The target is the Rho termination factor-like N-terminal domain-containing protein from Bacillota.

Target sequence: MAKIHAPNKQYSGVSASVTFINGVGETDLPHLIEWFKGHGYEIEEEEKPGTEYEKMKVDQLKELAKEKGIEDYNKMKRDELIKALENREQVSEDDSTGETEEAAGDQ

Starting antibody Fv, with heavy (H:) and light (L:) chains each numbered sequentially: VH: QVQLVQSGAEVKKPGSSVKVSCKASGYTSTFYLDSWVRQAPGQGLEYLGYIYPPKDVTNYNDKFKGRVTITADKSTSTAYMELSSLRSEDTAVYYCARNIFGSGSSALKVWGQGTMVTVSS VL: DVVMTQSPLSLPVTLGQPASISCRSSQSLQDAYGYNMLYWFQQRPGQSPRRLIYKASDLDSGVPDRFSGSGSGTDFTLKISRVEAEDVGVYYCMQGLQILYTFGQGTKLEIK

Folding the sequences together gives this model.
Amino acid sequence: MAKIHAPNKQYSGVSASVTFINGVGETDLPHLIEWFKGHGYEIEEEEKPGTEYEKMKVDQLKELAKEKGIEDYNKMKRDELIKALENREQVSEDDSTGETEEAAGDQ
Amino acid sequence: QVQLVQSGAEVKKPGSSVKVSCKASGYTSTFYLDSWVRQAPGQGLEYLGYIYPPKDVTNYNDKFKGRVTITADKSTSTAYMELSSLRSEDTAVYYCARNIFGSGSSALKVWGQGTMVTVSS
Amino acid sequence: DVVMTQSPLSLPVTLGQPASISCRSSQSLQDAYGYNMLYWFQQRPGQSPRRLIYKASDLDSGVPDRFSGSGSGTDFTLKISRVEAEDVGVYYCMQGLQILYTFGQGTKLEIK
Repeated sequence: MAKIHAPNKQYSGVSASVTFINGVGETDLPHLIEWFKGHGYEIEEEEKPGTEYEKMKVDQLKELAKEKGIEDYNKMKRDELIKALENREQVSEDDSTGETEEAAGDQ
Repeated sequence: QVQLVQSGAEVKKPGSSVKVSCKASGYTSTFYLDSWVRQAPGQGLEYLGYIYPPKDVTNYNDKFKGRVTITADKSTSTAYMELSSLRSEDTAVYYCARNIFGSGSSALKVWGQGTMVTVSS
Repeated sequence: DVVMTQSPLSLPVTLGQPASISCRSSQSLQDAYGYNMLYWFQQRPGQSPRRLIYKASDLDSGVPDRFSGSGSGTDFTLKISRVEAEDVGVYYCMQGLQILYTFGQGTKLEIK
């Protein structure tokens, strides 16, 4: 499922069979997603497991990154913090920490 | 998958208000829109309005000019429709119905069982 | 407001025979992509409405293939190829192009 952002953030209506409320709609149909891309809409892909980071404030993300041992976390933008935290979750080893780790909770 | 269960039938006097609830179960999507539709005895379907609970956005049919209020409680997965200043012509079955987003098939896919509201003196 | 007009309003049909219901909108129901945002609902006696068809011609899952929808723009048709006893009820078209949806008056299908 992809989240579709209309150019007008106040738009509420139906476009390409997708219902938009205050500029946001949702579809999983690839041909509609391509149509929206071609008409000035922005596409936000379906969130992965562990994407709770998207709901966190920058301060919370920085504190978590510090706890996870991510270098230069204070210099990172919100999107960079999220990517760094997600990369940590993709590496899962018992007690293995080095520069590669995956969060154990993805199962 | 999604089921909508409404509150029980009500008998009301003219001038009073009624609040009908609609509880969703079996649902996990973050994108949904809840609509309210009514049907007077022997009559057709009439759309009242909707709520988009994720953003608490509402819109109402102008016919009801400030008499209808649609709300939602996300913690209980329940939508509410309140109709005030009741008249005898408001006697109807009131339905909630949900848009299921995605695949181009969203509008009013799932319906509640209906709630009979009788307005009589 | 988009006005939806159905005909006939009453449709007695012999079991096993075809039925056809017309729906006309006051405005084109085509969206920017070209889809016709027209829906058909069935309401059996004593039951909630059930969606049969979306986008004018697409059958919902679990709807028998004796039901079909056609049309575009402002003129639409619901057909039942062979009416069965379970088809008794009221049929509504609805425009879904503008979010404050509007319904046709309904067509009551009865077995003669």

All structures and changes in binding described here are computational predictions, not experimental observations.

## Trial 1: Both CDR3 loops

H:Phe101His and H:Gly104Leu in CDR-H3 are combined with L:Leu97Glu in CDR-L3. The starting design, our first parent, cannot be placed reliably on the target, so its residues have no assignable contacts.

The variant is a poorer predicted binder, and its placement is also uncertain. Replacing glycine restricts a loop and glutamate adds a charge, but none of the three changes can be singled out.

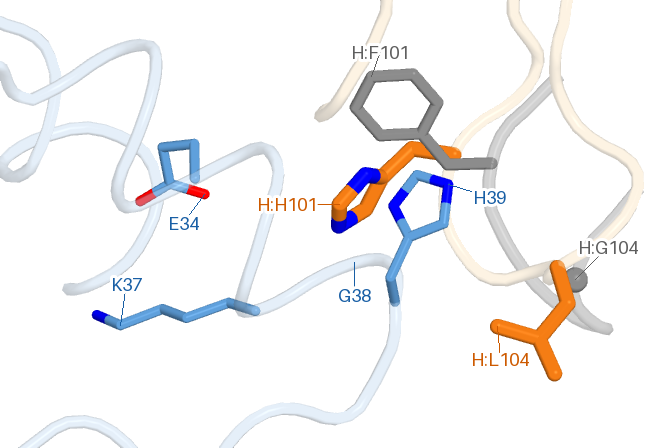
H:Gly104Leu and H:Phe101His with target Glu34, Lys37, Gly38 and His39, showing old side chains in gray, new ones in orange and target residues in blue. These views use one predicted model apiece and draw its polar contacts as dashes; the discussion ignores those that don't recur across predictions.

## Trial 2: Two tyrosines and a glycine

H:Tyr50Phe removes a hydroxyl from CDR-H2, H:Gly102Thr adds a branched side chain to CDR-H3, and L:Tyr33Ile removes a ring from CDR-L1.

Together they are predicted to impair binding. No dependable complex emerges to show whether lost tyrosine chemistry or a stiffer loop matters more.

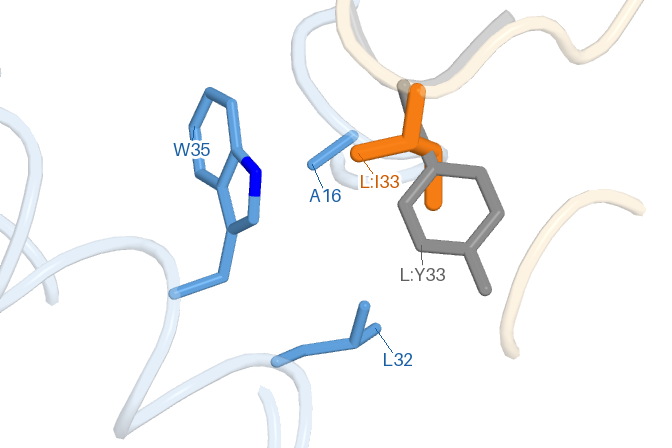
L:Tyr33Ile with target Ala16, Leu32 and Trp35.

## Trial 3: Light-chain position 101

L:Tyr101Asn exchanges a large aromatic residue in CDR-L3 for a small amide.

The modelled interaction gets weaker. The ring might support neighbouring loops, but the binding mode remains unresolved and no contact explains the result.

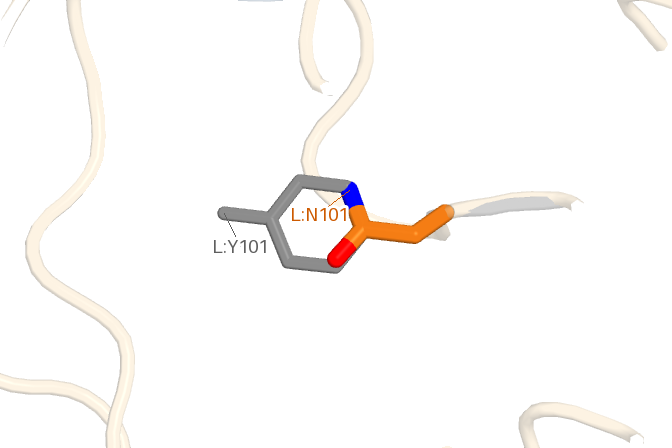
L:Tyr101Asn, with no target residue near enough to draw.

## Trial 4: Changes in three loops

H:Phe31Leu in CDR-H1 and L:Tyr33Thr in CDR-L1 each remove a ring, while L:Gly96Ile adds bulk to CDR-L3.

This combination underperforms in silico and has no reliable placement. It shares the loss of L:Tyr33 with trial 2, although accompanying changes obscure the cause in both.

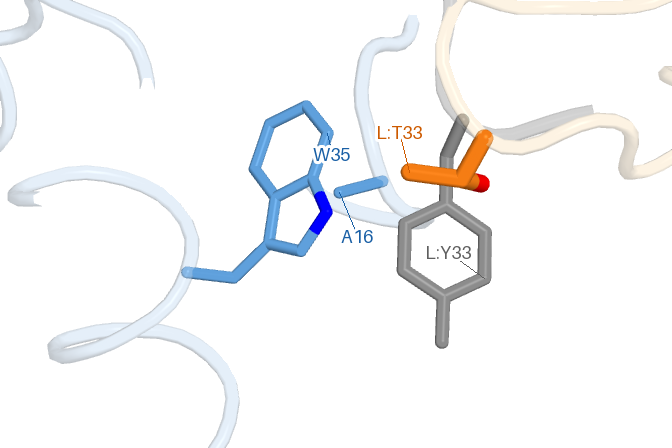
L:Tyr33Thr beside target Ala16 and Trp35.

## Trial 5: Heavy-chain position 103

H:Ser103Thr keeps a hydroxyl in CDR-H3 and adds a methyl group.

The change is predicted to be tolerated, with binding about level with the parent's. That is plausible for such similar side chains, though there are no trustworthy contacts to compare. Serine stays.

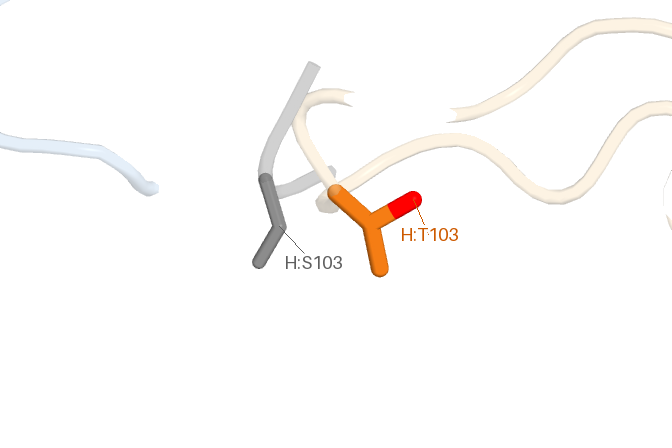
H:Ser103Thr, with no target residue within drawing range.

## Trial 6: Light-chain position 33

L:Tyr33Ser, made alone, replaces the phenol in CDR-L1 with a short side chain that still carries a hydroxyl.

Predicted binding weakens, and the docking remains uncertain. Isoleucine, threonine and serine have now all appeared here in poorer variants, suggesting that the ring's size or flat surface is useful. Only serine tests this in isolation.

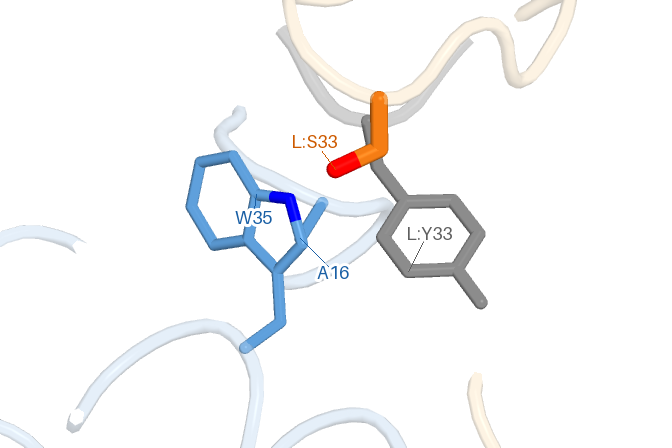
L:Tyr33Ser with target Ala16 and Trp35.

## Trial 7: Heavy-chain position 52

H:Tyr52Ile puts a branched aliphatic side chain in place of a CDR-H2 tyrosine.

The change is predicted to be damaging. Hydrophobic character alone seems insufficient here, though without a settled complex we cannot tell whether the ring or its hydroxyl is missed.

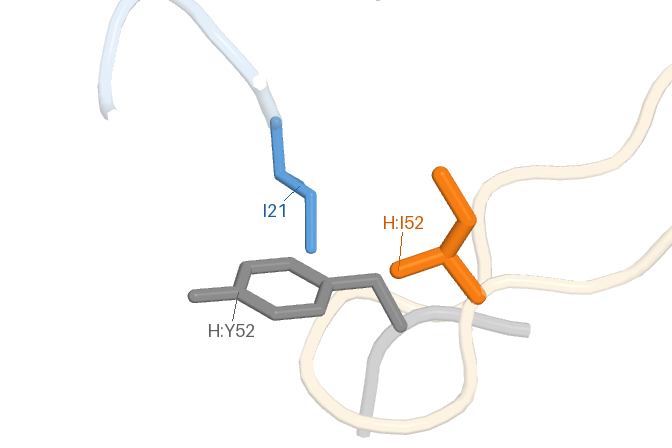
H:Tyr52Ile beside target Ile21.

## Trial 8: Heavy-chain position 31

H:Phe31Met replaces a rigid ring in CDR-H1 with a flexible, nonpolar chain.

The modelled interaction is essentially unchanged. Contacts remain undefined, but a sizeable nonpolar residue may be enough at this position. The starting design is still the parent.

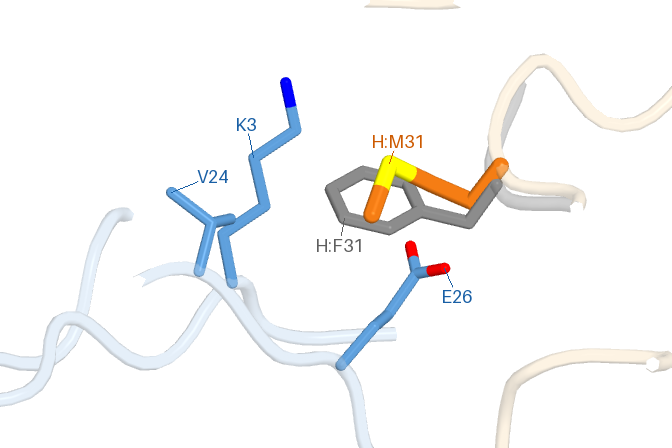
H:Phe31Met with target Lys3, Val24 and Glu26.

## Trial 9: Heavy-chain position 106

H:Ser106Thr adds a methyl group to another CDR-H3 serine.

The variant performs about as well as the parent in silico and is not kept. The loop appears to accommodate the extra branch, but the antibody's position on the target is still unclear.

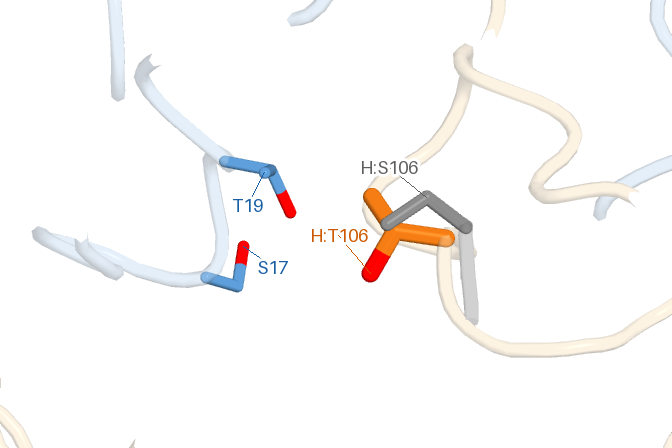
H:Ser106Thr with target Ser17 and Thr19.

## Trial 10: Light-chain position 32

L:Ala32Asp introduces a short, negatively charged side chain into CDR-L1. The alanine has no assignable partners, and its methyl group cannot form hydrogen bonds.

The variant is a far better predicted binder and becomes the parent.

The complex is now modelled with confidence. L:Asp32 hydrogen-bonds to target Ser15 and the backbone of target Ala16, while resting against target Ser15 and Trp35. A carboxylate can accept hydrogen bonds from neighbouring donors at once, so it probably anchors CDR-L1 to this stretch of the target.

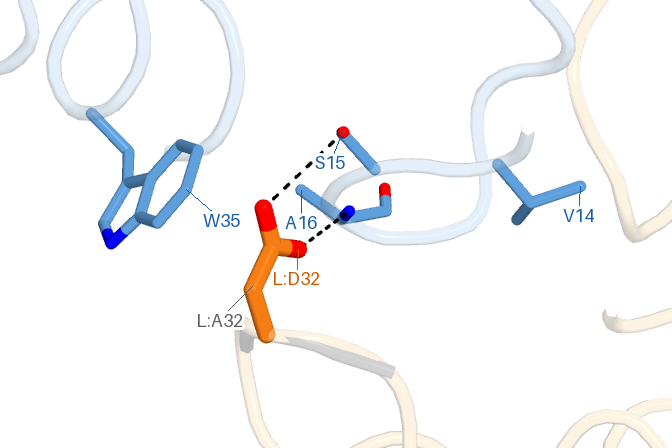
L:Ala32Asp with target Val14, Ser15, Ala16 and Trp35.

## Trial 11: Both CDR1 loops

The changes are H:Leu33Thr, L:Asp32Phe and L:Met37Gln. In the parent, H:Leu33 lies against target Ile21, L:Asp32 bonds to target Ser15 and Ala16, and L:Met37 contacts target Val14 and Ser17.

The modelled interaction gets much weaker, and the antibody no longer docks reliably. Phenylalanine cannot reproduce the aspartate's hydrogen bonds, and the other changes make nonpolar contact residues more polar. Any of these could contribute.

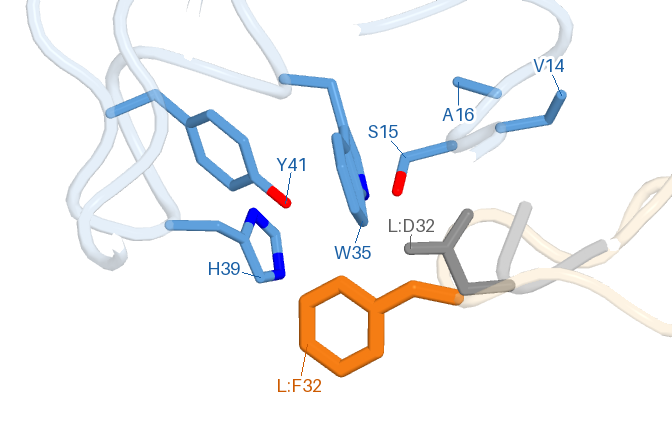
L:Asp32Phe among target Ser15, Ala16, Trp35, His39 and Tyr41.

## Trial 12: Tyrosine at light-chain position 32

L:Asp32Tyr alone replaces the carboxylate that meets target Ser15, Ala16 and Trp35.

It is predicted to be severely damaging, and again no reliable complex forms. A ring might seem a natural partner for the target's tryptophan, but tyrosine is probably too long to put its hydroxyl where the carboxylate sat. Replacing this one residue is enough to unsettle the modelled interface.

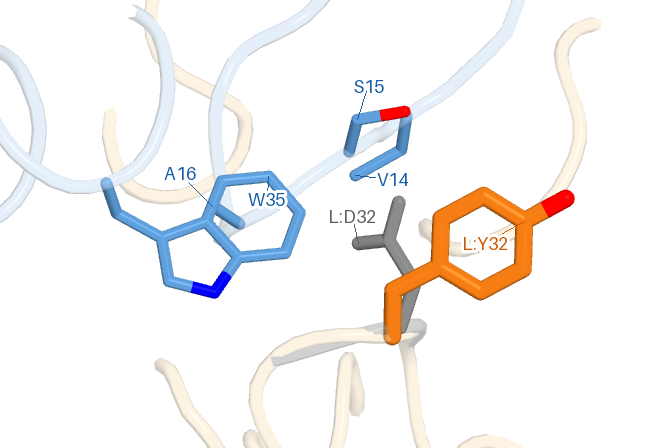
L:Asp32Tyr laid onto the parent's pose, with target Val14, Ser15, Ala16 and Trp35.

## Trial 13: Heavy-chain position 101

H:Phe101Gln replaces a CDR-H3 ring that only grazes target Met1 and Glu26.

The change is predicted to improve binding and joins L:Asp32 in the new parent.

The antibody shifts, and H:Gln101 settles against target Glu26. A neutral amide plausibly suits this charged neighbourhood better than a large hydrophobic group making little contact. Histidine appeared here in trial 1, but alongside other changes and on a different parent, so it offers no clean comparison.

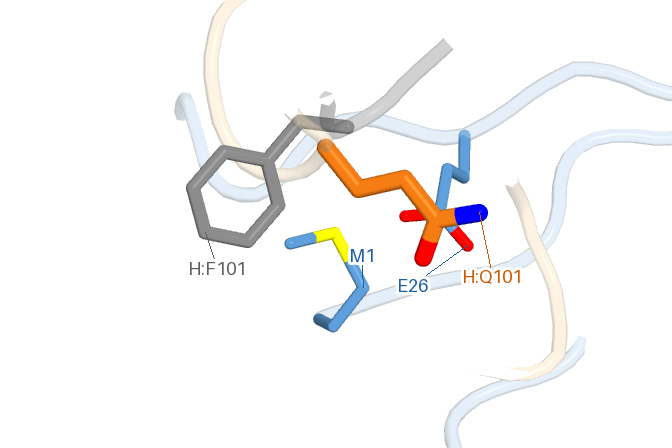
H:Phe101Gln with target Met1 and Glu26.

## Trial 14: CDR-H2, CDR-H3 and CDR-L1

H:Tyr52Asn, H:Gly104Ala and L:Asp32Ser are made together. The tyrosine contacts target Ile21, the glycine backbone hydrogen-bonds to target Ser17, and the aspartate holds target Ser15 and Ala16.

The variant underperforms by a wide margin in silico.

In a shifted complex, L:Ser32 still reaches the target's Ala16 backbone and Trp35 but loses Ser15. H:Asn52 still touches target Ile21, and H:Ala104 contacts target Val14 and bonds backbone to backbone with target Ser17. H:Gly102 gains a backbone bond to target Thr19, while hydrogen bonds from H:Lys55 to target Asn22 and from L:Tyr35 to target His31 disappear. A weakened CDR-L1 anchor is a likely contributor, as is losing the tyrosine that mattered in trial 7.

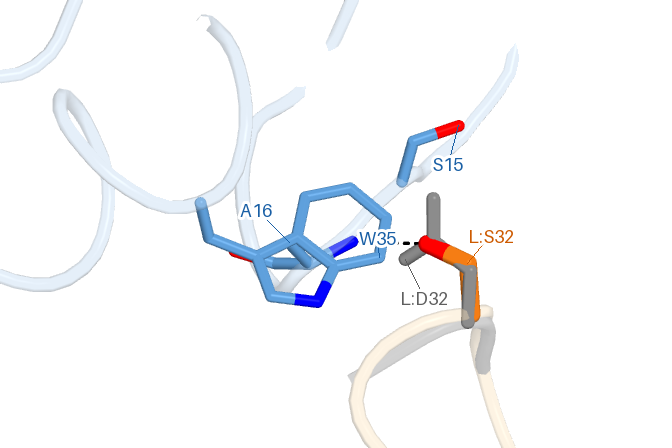
L:Asp32Ser with target Ser15, Ala16 and Trp35.

## Trial 15: Lysine in CDR-H1

H:Phe31Lys places a positive charge where the ring rests against target Glu26.

The result is a poorer predicted binder.

The lysine forms no salt bridge with that glutamate and instead lies near target Lys3. As the antibody moves, L:Ile99 loses contact with target Thr19, although H:Gly104 gains a bond to the backbone of target Ser17. Charge repulsion and lost packing are reasonable explanations, consistent with the earlier tolerance of methionine.

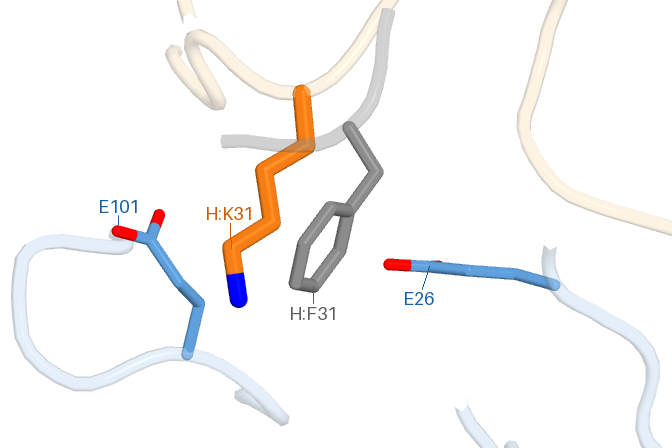
H:Phe31Lys with target Glu26 and Glu101.

## Trial 16: Three changes of charge

H:Phe31Arg and H:Gln101Lys replace residues that contact target Glu26, and L:Asp32Ser removes the carboxylate beside target Ser15 and Ala16.

The set is predicted to impair binding greatly.

In the repositioned complex, H:Arg31 forms salt bridges with target Glu26 and Glu46 but also approaches target Lys3. H:Lys101 lies against target Met1, L:Ser32 again lacks the bond to target Ser15, and H:Lys55 loses its bond to target Asn22. The new salt bridges apparently cannot offset the costs. Both variants containing L:Ser32 fare much worse, though neither isolates it.

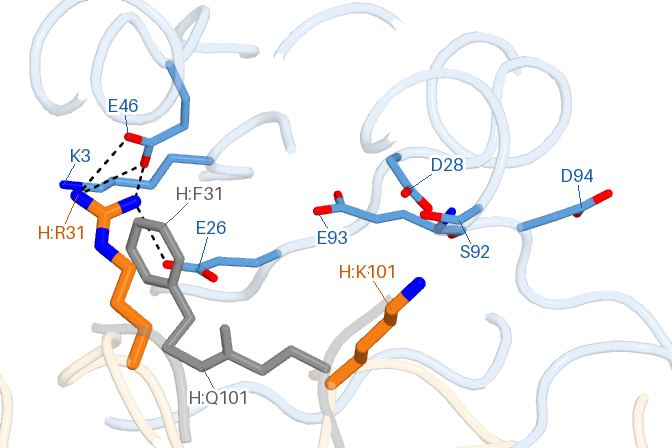
H:Phe31Arg and H:Gln101Lys with target residues including Lys3, Glu26, Asp28 and Glu46.

## Trial 17: CDR-H3 and CDR-L2

H:Asn99Thr and H:Ser105Ala in CDR-H3 accompany L:Asp58Asn in CDR-L2. H:Asn99 just brushes target Thr19, and the other two have no persistent target partner.

Predicted binding stays about the same, so the parent is retained.

None of the new side chains engages the target steadily, which probably explains the indifference. A shift brings H:Gln101 against target Val18 and lets L:Lys55 hydrogen-bond to target Ser17, without a clear net benefit.

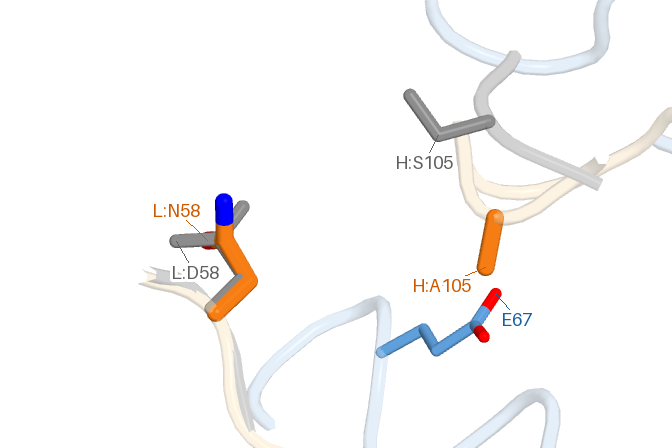
H:Ser105Ala and L:Asp58Asn with target Glu67.

## Trial 18: CDR-H2 and both CDR3 loops

The changes are H:Lys55Leu, H:Gln101Asn and L:Ile99Leu. In the parent, H:Lys55 hydrogen-bonds to the backbone of target Asn22, H:Gln101 contacts target Glu26, and L:Ile99 sits against target Ser12, Gly13 and Thr19.

The variant outperforms the parent in silico, and all three changes are kept.

H:Leu55 gives up the hydrogen bond and only skims target Ile21 and Asn22. H:Asn101 now contacts target Met1, while L:Leu99 keeps the isoleucine's partners. The complex shifts so that H:Gly102 and H:Gly104 bond backbone to backbone with target Thr19 and Ser17, respectively. This strand-like pairing may explain the gain, though each bond has appeared separately in a poorer variant and no single change can take the credit.

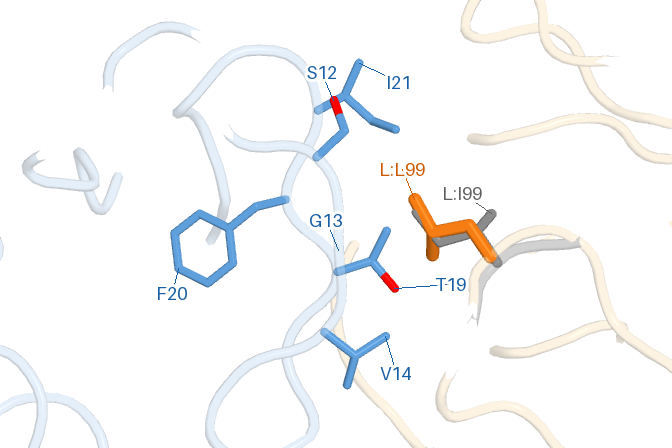
L:Ile99Leu with target residues including Ser12, Gly13, Val14 and Thr19.

## What this target wants

The trial 18 design is the best overall and a far better predicted binder than the start. It differs from the start by L:Ala32Asp, L:Ile99Leu, H:Lys55Leu and H:Phe101Asn.

Its sequence is: VH: QVQLVQSGAEVKKPGSSVKVSCKASGYTSTFYLDSWVRQAPGQGLEYLGYIYPPLDVTNYNDKFKGRVTITADKSTSTAYMELSSLRSEDTAVYYCARNINGSGSSALKVWGQGTMVTVSS VL: DVVMTQSPLSLPVTLGQPASISCRSSQSLQDDYGYNMLYWFQQRPGQSPRRLIYKASDLDSGVPDRFSGSGSGTDFTLKISRVEAEDVGVYYCMQGLQLLYTFGQGTKLEIK

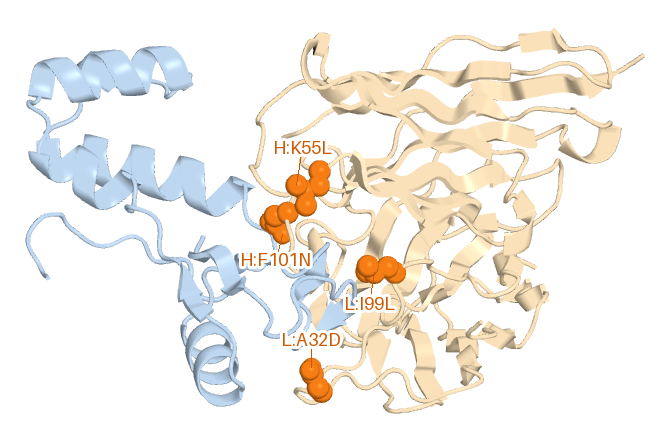
The final complex, with the target in pale blue, the binder in pale orange and side chains that differ from the start as orange spheres.

Above all, the predictions favor aspartate at L:32, a short hydrogen-bond acceptor that reaches both Ser15 and the Ala16 backbone of the target. The surrounding loop supports it. L:Asp31 bonds to the target backbone at Ala16 and Ser17, the L:Tyr33 ring covers target Ala16, Leu32 and Trp35, and L:Tyr35 bonds to target His31.

They also favor aromatic and nonpolar side chains around target Ile21, supplied by H:Phe31, H:Leu33, H:Tyr50, H:Tyr52 and H:Val57. Packing continues through L:Met37 on target Val14 and Ser17, and L:Leu99 on target Ser12, Gly13 and Thr19.

In CDR-H3, the preferred model has a neutral amide at H:101 and glycines at H:102 and H:104 pairing with the target backbone. H:Ser103 hydrogen-bonds to target Asp95 and H:Lys109 forms a salt bridge with target Asp94, although no trial establishes the value of these two contacts.

The predictions argue against bulky rings or alanine at L:32, and probably serine too. They also disfavor removing the tyrosines at L:33 and H:52, or placing a positive charge at H:31, where target Lys3 lies close to the acidic Glu26.